Mutating a minibinder against a bacterial acetyltransferase

The binder covered a mostly helical patch of its target, where exposed hydrophobic side chains lay among polar and charged ones. The target was the [ribosomal protein bS18]-alanine N-acetyltransferase of a Marinimicrobia bacterium, and the binder was a protein of 93 residues. All structures and outcomes described here came from computation, not experiment.

Target sequence: MEKEVIIREAKVNDIEKIMEIERVSFENPWSKPSFFRVMVDDVTKFFVADIDGKVVGYIVYWIIEDEAHVANIAVHPEMRGRGIGKKLLEKVLLDSREKNVSCINLEVNEKNEVAKNFYFKYGFEIVGVRKRYYSGHDDALLLTKKIER

Starting binder: DLIKEFVEKNNLILVDEDGNPIESSSEKYKFLQKAFDLIFELYSEDYELDEDELQRNFLKKLLETWEEQGEITVDEVFEIAEEVFEEYIEENQ

Here is the predicted structure of the unmutated complex.
């Protein structure tokens, strides 16, 4: 029987699972305090992907005026390839449409081919570069997905 | 309200993730209350907690840290809260 992926608001008790995924997903992981901060921030949205009560991915984003920004997204490496990342992005897209947002923006490390290909597949395009953005070394590609009306 | 009284009586220098001071006493109060409540929720599932004692310990540690450093970041507030809760649990388990 196929298990359903539930996208739900993050709870503070998800933090240890989130940190496990974060540490294995990124060279420069967010700190635990950074996740706590976004949980209490009024404008930031924090959702997890849940299968049978187990957190397998998450997304942090905010919407200000007519633009959305994805600040962090990850799926547990062992759970990739199951459309979980797509479901997490779909949450931002649905929320963005409800709020008449015109685009979704994010940054990705220029060397992260897996993430770049994922974003390109879902309609993101390169719109700029921030030099030495990651730890003073790697460039960030600025990506935007325009939301059609 | 211990946290509200603390904020009203102390001109705590609290800075956001960009290093900008949070100027409003109302905003400081709301943030400290939300931070404490979040960490309380985190630990309350597994432990029986005396909220009043923990608030007092949290505020005491905030004051001590502020006196030592001159300012406290929003991320440090969470670190202080976790430290306070961990110490409480170690002493009361």
């Amino acid at each position: 029987m196929e298990k359903e992926v539930i996208i739900r608001e993050a709870k503070v008790n998800d933090i240890e699972k989130i940190m496990e995924i974060e540490r294995v997903s990124f060279e420069n992981p967010w700190s635990k305090p950074s996740f706590f901060r976004v949980m209490v921030d009024d404008v930031t949205k924090f959702f997890v992907a849940d299968i049978d009560g187990k957190v397998v991915g998450y997304i942090v984003y905010w919407i200000i005026e007519d633009e959305a920004h994805v600040a962090n997204i990850a799926v547990h490496p062992e759970m990739r390839g199951r459309g979980i990342g797509k479901k997490l992005l779909e949450k931002v897209l649905l929320d963005s449409r409800e709020k008449n947002v015109s685009c979704i923006n994010l940054e990705v490390n220029e060397k992260n081919e897996v993430a770049k290909n994922f974003y390109f597949k879902y309609g993101f395009e390169i719109v700029g570069v921030r030099k030495r953005y990651y730890s003073g070394h790697d460039d960030a590609l600025l990506l935007t997905k325009k939301i059609e009306r | 309200d211990l946290i509200k009284e603390f904020v009203e009586k102390n001109n705590l220098i609290l800075v956001d993730e960009d290093g900008n001071p949070i100027e409003s006493s109302s905003e400081k109060y709301k943030f400290l209350q939300k931070a404490f409540d979040l960490i309380f929720e985190l630990y309350s599932e597994d432990y029986e907690l005396d909220e009043d004692e923990l608030q007092r310990n949290f505020l005491k540690k905030l004051l001590e840290t502020w006196e030592e450093q001159g300012e406290i970041t929003v991320d440090e507030v969470f670190e202080i809260a976790e430290e306070v809760f961990e110490e409480y649990i170690e002493e009361n388990q």

The binder's helix 2 lay across the target's V12, N13, F36, M39 and V40, while its helix 4 met the target's K32, P33, F36 and R37. Every mutation was in the binder, and each mutant was built on and compared with the current lead, initially the starting design.

Per the model, L2M, E17Q and A81L probably enhanced recognition of the target. The binder's loop residue 17 gave up its salt bridge to the target's R37 but still packed against it, and the binder's E79 drew back from the target's P33. Positions 2 and 81 made no lasting contact, so the interface did not explain the gain. This mutant became the current lead.

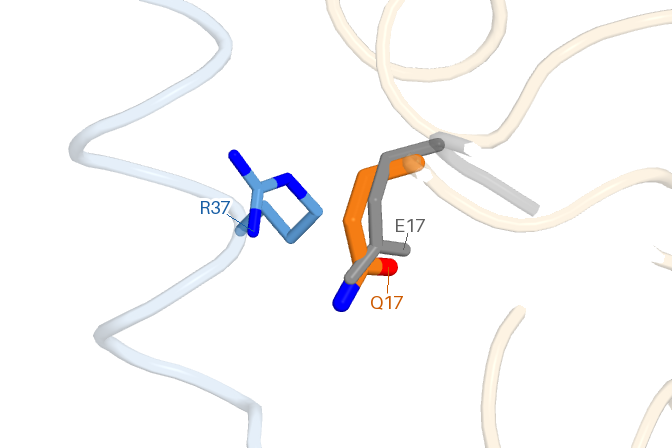
E17Q beside target R37, with the old side chain gray, the new one orange and target residues blue. Only one of the repeated predictions is pictured each time, with dashes for its possible hydrogen bonds; the text follows the consensus of the predictions, so the two can differ.

With K34E, L42V, E45M and E82K, predicted binding went down sharply. No reliable bound structure emerged. The binder's K34 and E82 had formed salt bridges with the target's D42 and K32, so reversing both charges plausibly replaced attraction with repulsion. The lead was kept.

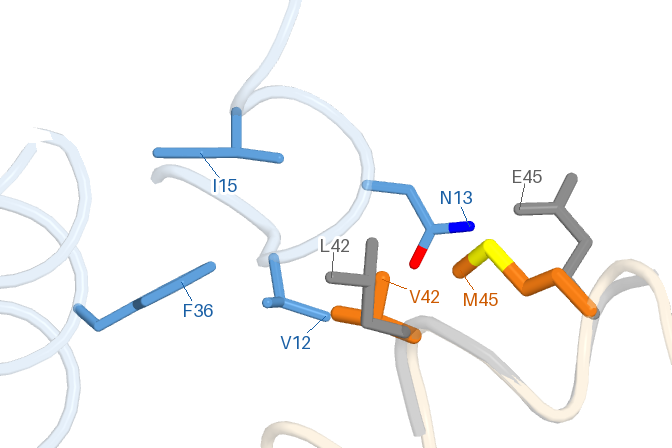
L42V and E45M, overlaid on the earlier pose, near target V12, N13, I15 and F36.

E41I, F78I and E79I left a far weaker binder in the prediction, with no dependable placement, and were dropped. The binder's F78 had spread its ring across the target's P33, F36, R37 and V40. A smaller, branched isoleucine may not have covered that surface, although the removal of two acids could also have mattered.

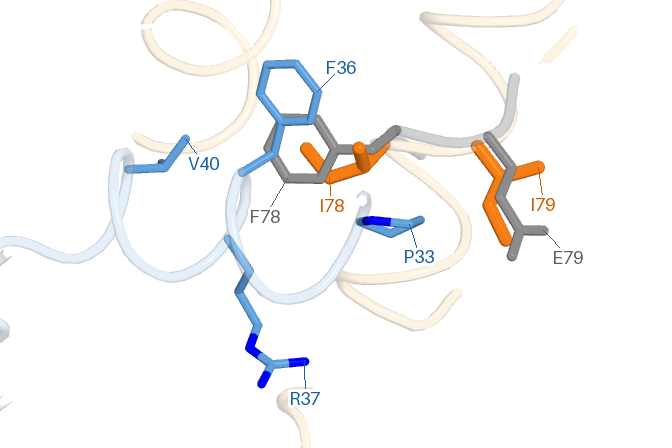
F78I and E79I near target P33, F36, R37 and V40.

In terms of modelled binding, S26D, D37N, W66Y and V74Q made the binder superior to the current lead. Only position 74 touched the target, and glutamine packed against the target's R37 as valine had. A polar amide may have suited that charged neighbor, but the contacts singled out no cause. All four mutations were carried forward in the new lead.

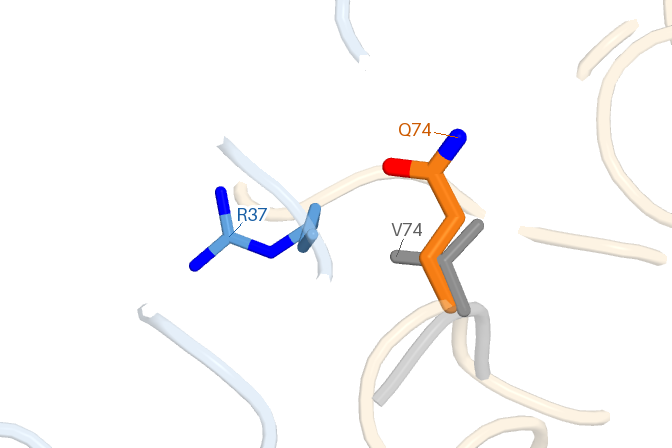
V74Q beside target R37.

E45Q, F78L and E79R were expected to lower affinity greatly, and were not adopted. The binder's Q45 preserved the hydrogen bond to the target's N13, and position 79 still only grazed the target's P33. Leucine at 78, however, no longer reached the target's V40. Reduced packing was one possible cause, and added positive charge near the target's K32 and R37 was another.

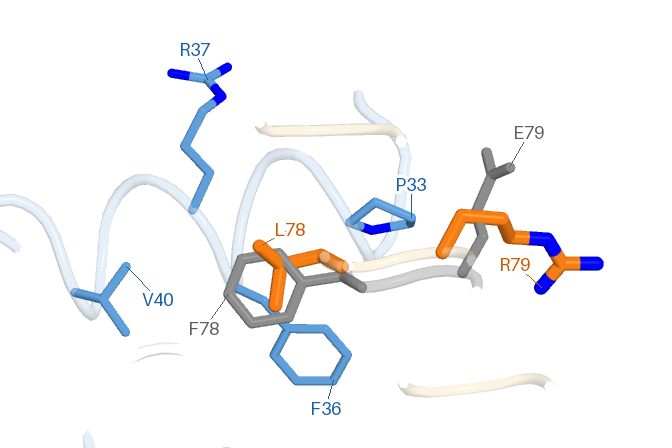
F78L and E79R near target P33, F36, R37 and V40.

When Q17D, L42A, E45G and Q74V were made, predicted recognition deteriorated severely. The binder's L42 had packed against the target's V12, N13, I15 and F36, whereas alanine reached only V12. Glycine at 45 lost the hydrogen bond to N13, and the binder's E41 slipped off V12. A salt bridge from the new D17 to the target's R37 apparently could not compensate, and the lead stood.

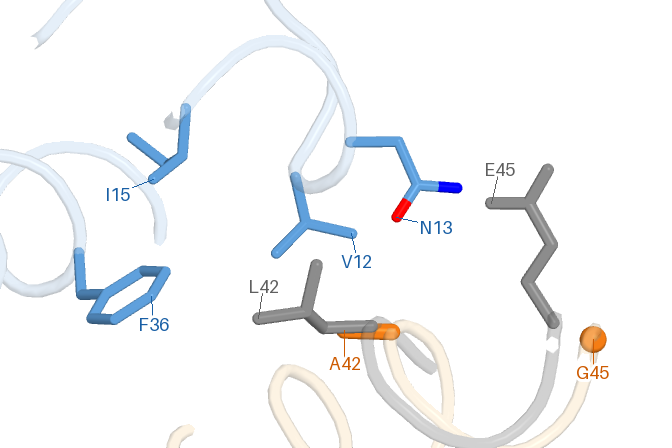
L42A and E45G near target V12, N13, I15 and F36.

According to the model, A35V, L42M and F78R probably impaired recognition badly. This mutant had no credible docked arrangement and was discarded. Arginine at 78 would have brought a positive charge to a largely hydrophobic site beside the target's R37, though the other two mutations could have contributed.

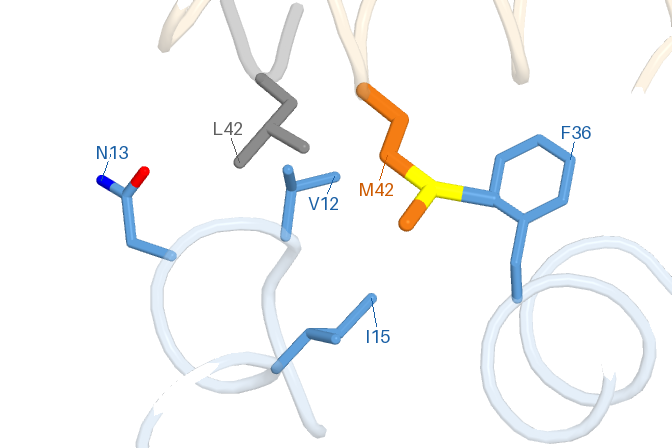
L42M near target V12, N13, I15 and F36.

For A35W, I39V and E45V, computed binding fell steeply. The binder could not be placed with confidence, and the lead was retained. Its A35 had only brushed the target's V40, and bulky tryptophan may have crowded that spot. Valines also shortened the side chain that had met the target's F36 and removed the hydrogen-bond partner of its N13.

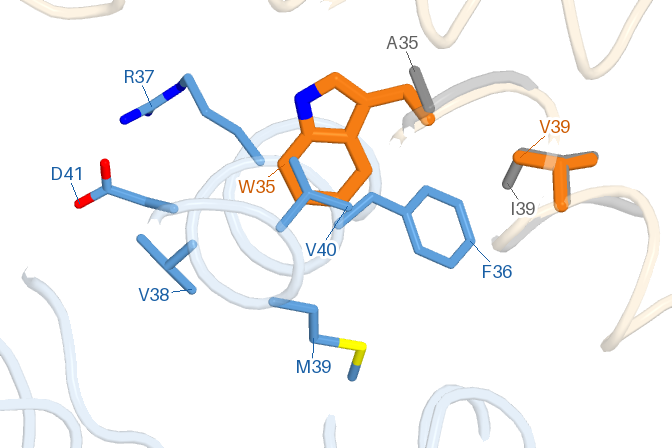
A35W and I39V, overlaid on the earlier pose, near target F36, R37, M39 and V40.

Q17M, F31L and D75N produced a much weaker predicted binder, which was set aside. Methionine at 17 still lay against the target's R37, but leucine at 31 lost the ring's contact with the target's V40. Asparagine at 75 kept a hydrogen bond to the target's S34 and exchanged the salt bridge to R37 for another hydrogen bond. Either the lost packing or the lost charge could have been costly.

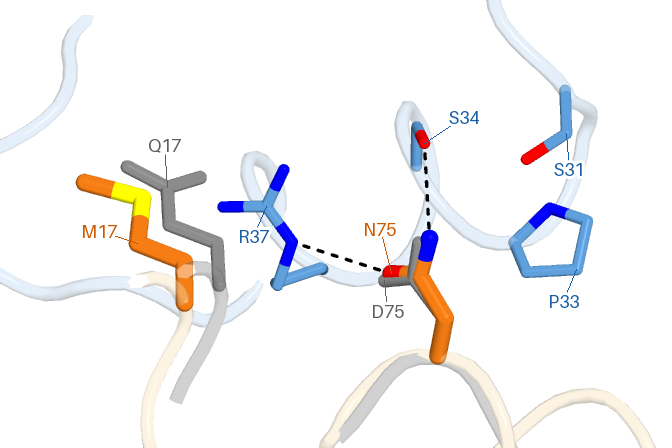
D75N and Q17M near target S31, P33, S34 and R37.

For predicted binding, Q17E, T65V and I89L put the binder on par with the current lead, which stayed in place. Positions 65 and 89 had no sustained contact with the target. The restored glutamate packed against the target's R37 without recovering its salt bridge, suggesting that acid and amide served similarly here.

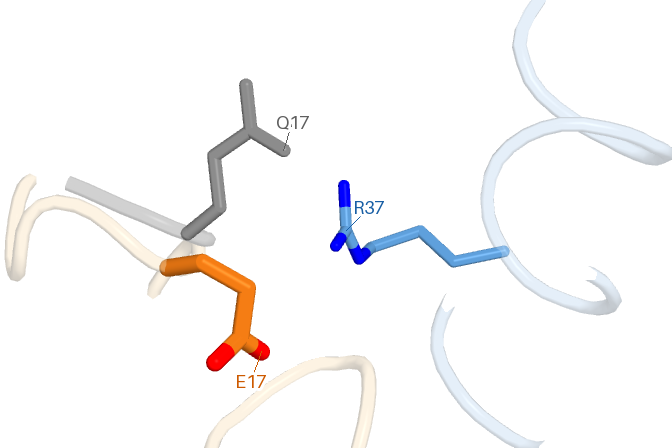
Q17E beside target R37.

Q17L, L38M, E41K and E82Q were expected to reduce affinity drastically. No trustworthy complex was obtained, and they were rejected. The binder's L38 had nestled among the target's V12, F36, M39 and V40, where flexible methionine may have fitted less well. Neutralizing E82 also removed the charge that had paired with the target's K32.

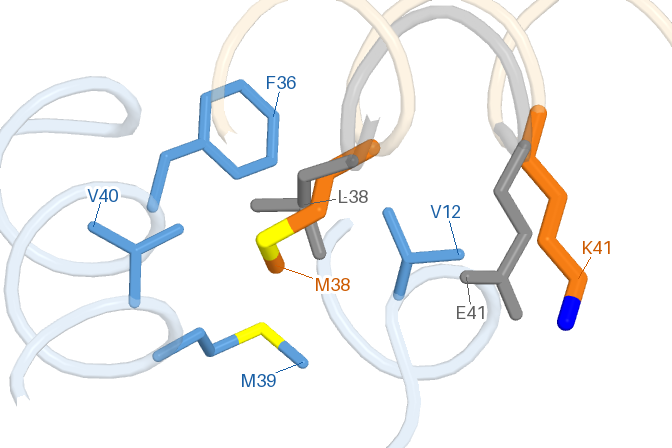
L38M and E41K near target V12, F36, M39 and V40.

Once L42E, E45V and D75E were introduced, modelled recognition worsened, so the lead remained. Glutamate at 42 made a backbone hydrogen bond with the target's N13, but lost I15 and F36 and sat near the target's like-charged E16. Valine at 45 hardly reached N13. The longer acid at 75 lost both its hydrogen bond to the target's S34 and its salt bridge to R37, suggesting that length mattered as well as charge.

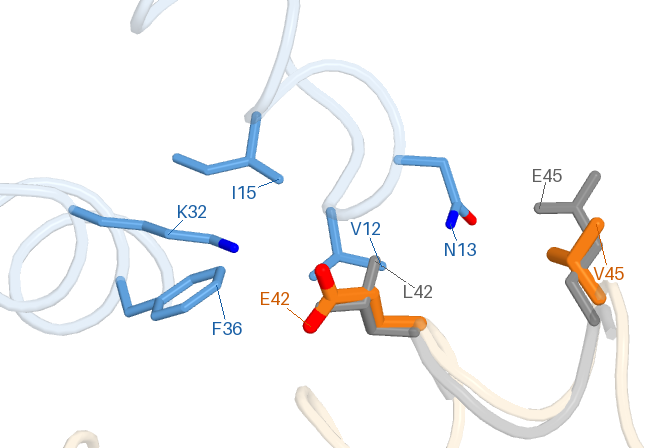
L42E and E45V near target V12, N13, I15, K32 and F36.

Per the model, L38I, L42Y and E45D probably weakened recognition, and they were not kept. Isoleucine at 38 lost the target's F36. Tyrosine at 42 gained hydrogen bonds to the target's E16 and K32 but left N13 and I15, while aspartate at 45 still bonded to N13. The new polar contacts seemingly did not make up for the packing of the leucines.

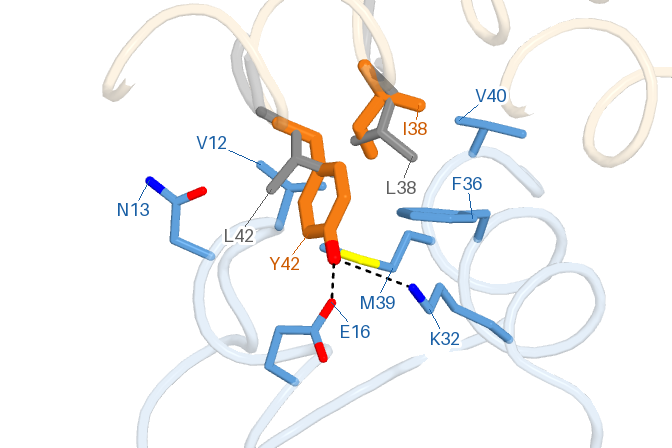
L42Y and L38I near target V12, N13, E16, K32, F36, M39 and V40.

With Q17D, L38E, E41I and L42Y, predicted binding dropped a long way. This mutant lacked a convincing bound structure and was abandoned. Glutamate at 38 would have pushed a charge among the target's V12, F36, M39 and V40, where shedding its water would be expensive.

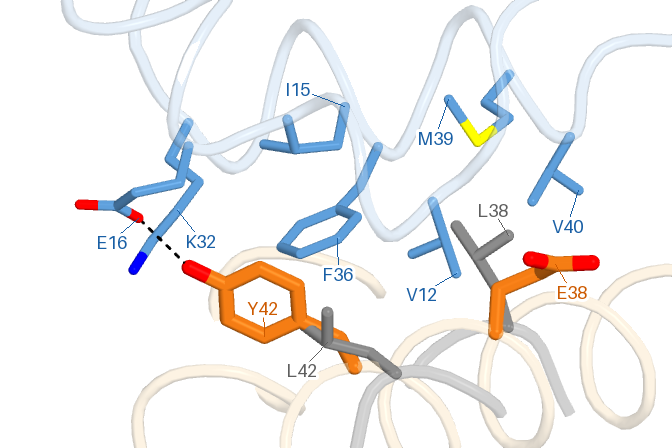
L42Y and L38E near target V12, I15, E16, K32, F36, M39 and V40.

L38M, E45V and F78P left the binder far weaker in the model, with an uncertain placement, and the lead was unchanged. Proline removed the aromatic ring and probably distorted helix 4, since it cannot donate a backbone hydrogen bond. The other mutations altered the binder's contacts with the target's hydrophobic patch and N13.

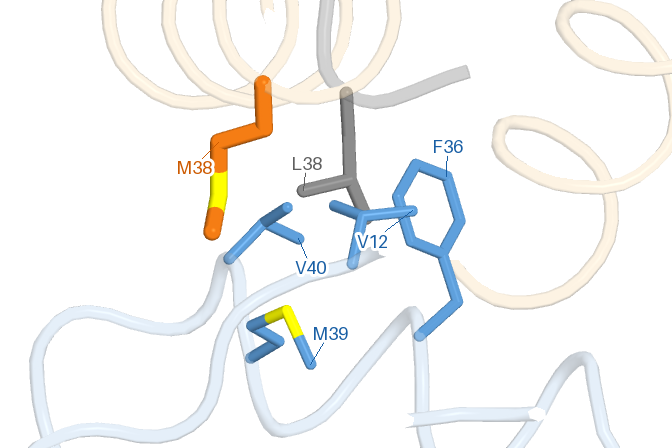
L38M near target V12, F36, M39 and V40.

In computed binding, E41R, Q74H and E82K made the binder greatly inferior to the current lead, which was kept. No reliable complex formed. Lysine at 82 would have faced the target's K32, and replacing two acids with bases plausibly suited this locally positive surface poorly.

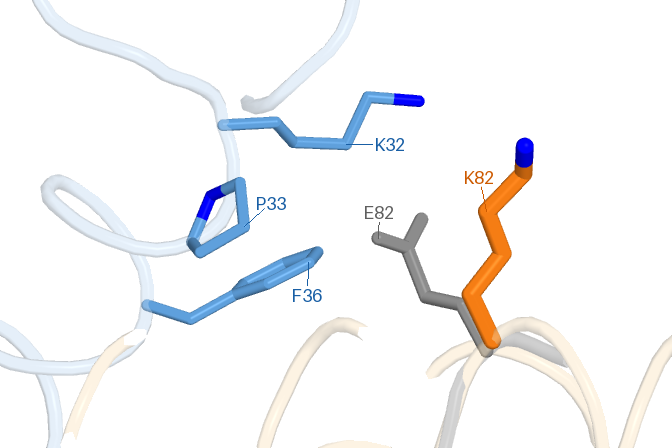
E82K, overlaid on the earlier pose, near target K32, P33 and F36.

Q17E, F78P and E82L were expected to lower affinity severely. They gave no well-defined complex and were discarded. Because Q17E had been tolerated in an earlier mutant, suspicion fell on helix 4, which gained a proline and lost both its ring and its charge partner for the target's K32.

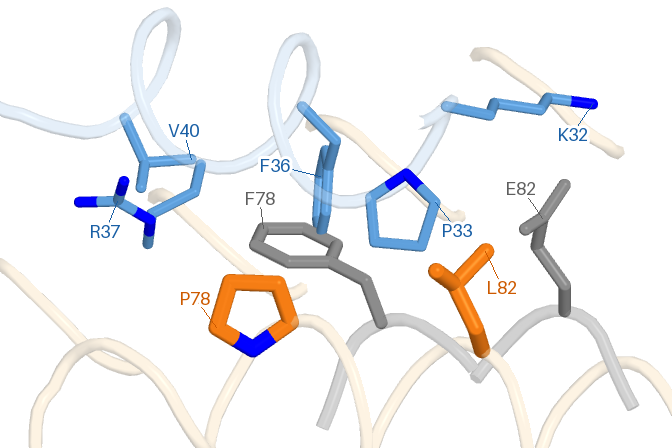
F78P and E82L near target K32, P33, F36, R37 and V40.

When Q17A, E45D, E79K and E82A were made, predicted recognition declined steeply, and the lead stood. Alanine at 17 lost the target's R37, and alanine at 82 kept F36 but lost the salt bridge to K32. The binder's D45 paired with K32 instead of N13, its K79 paired with the target's D42, and its L42 left N13. These changed partners suggested that the binder had shifted into a less favorable position.

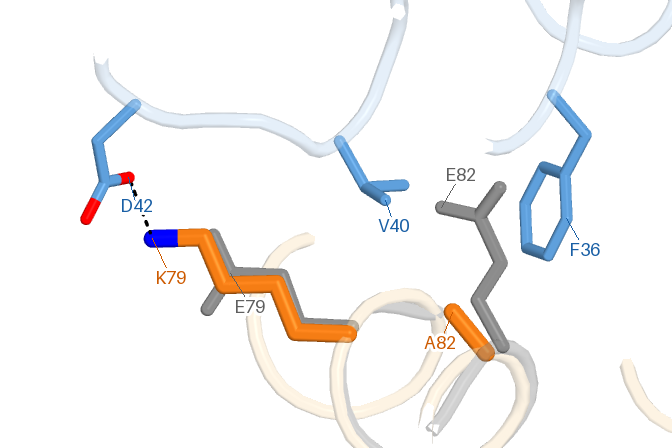
E82A and E79K near target F36, V40 and D42, with the old binder overlaid on the new pose.

The best design overall was therefore the fourth mutant, which carried L2M, E17Q, S26D, D37N, W66Y, V74Q and A81L. Its interface was confidently modelled, and it was predicted to bind better than the starting design.

Final binder: DMIKEFVEKNNLILVDQDGNPIESSDEKYKFLQKAFNLIFELYSEDYELDEDELQRNFLKKLLETYEEQGEITQDEVFEILEEVFEEYIEENQ

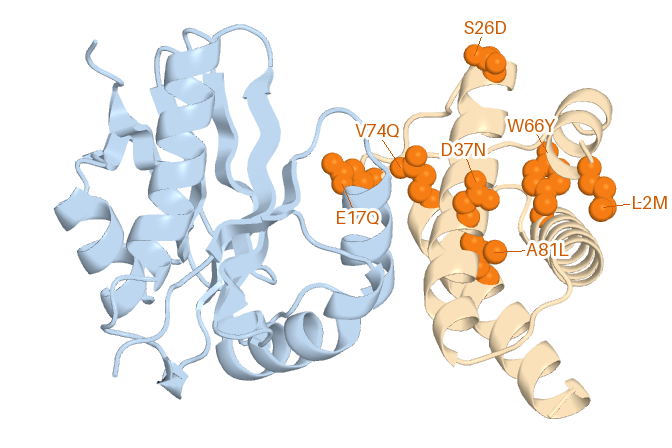
The final complex, with the target pale blue, the binder pale orange and side chains that differ from the start as orange spheres.

Because mutations always came in groups, the role of each position remained an inference. The predictions favored a hydrophobic center made of the binder's leucines at 38 and 42 and phenylalanine at 78, supported by F31 and I39, covering the target's V12, I15, P33, F36, M39 and V40. Around it they favored the binder's K34 opposite the target's D42, E45 opposite N13, the short acid D75 opposite S34 and R37, and E82 opposite K32. Glutamine was acceptable at 17 and 74, and both gains came from mutations at the rim or away from the interface. The predictions disfavored shrinking, reshaping or charging the central side chains, placing proline in helix 4, and removing or reversing the paired charges.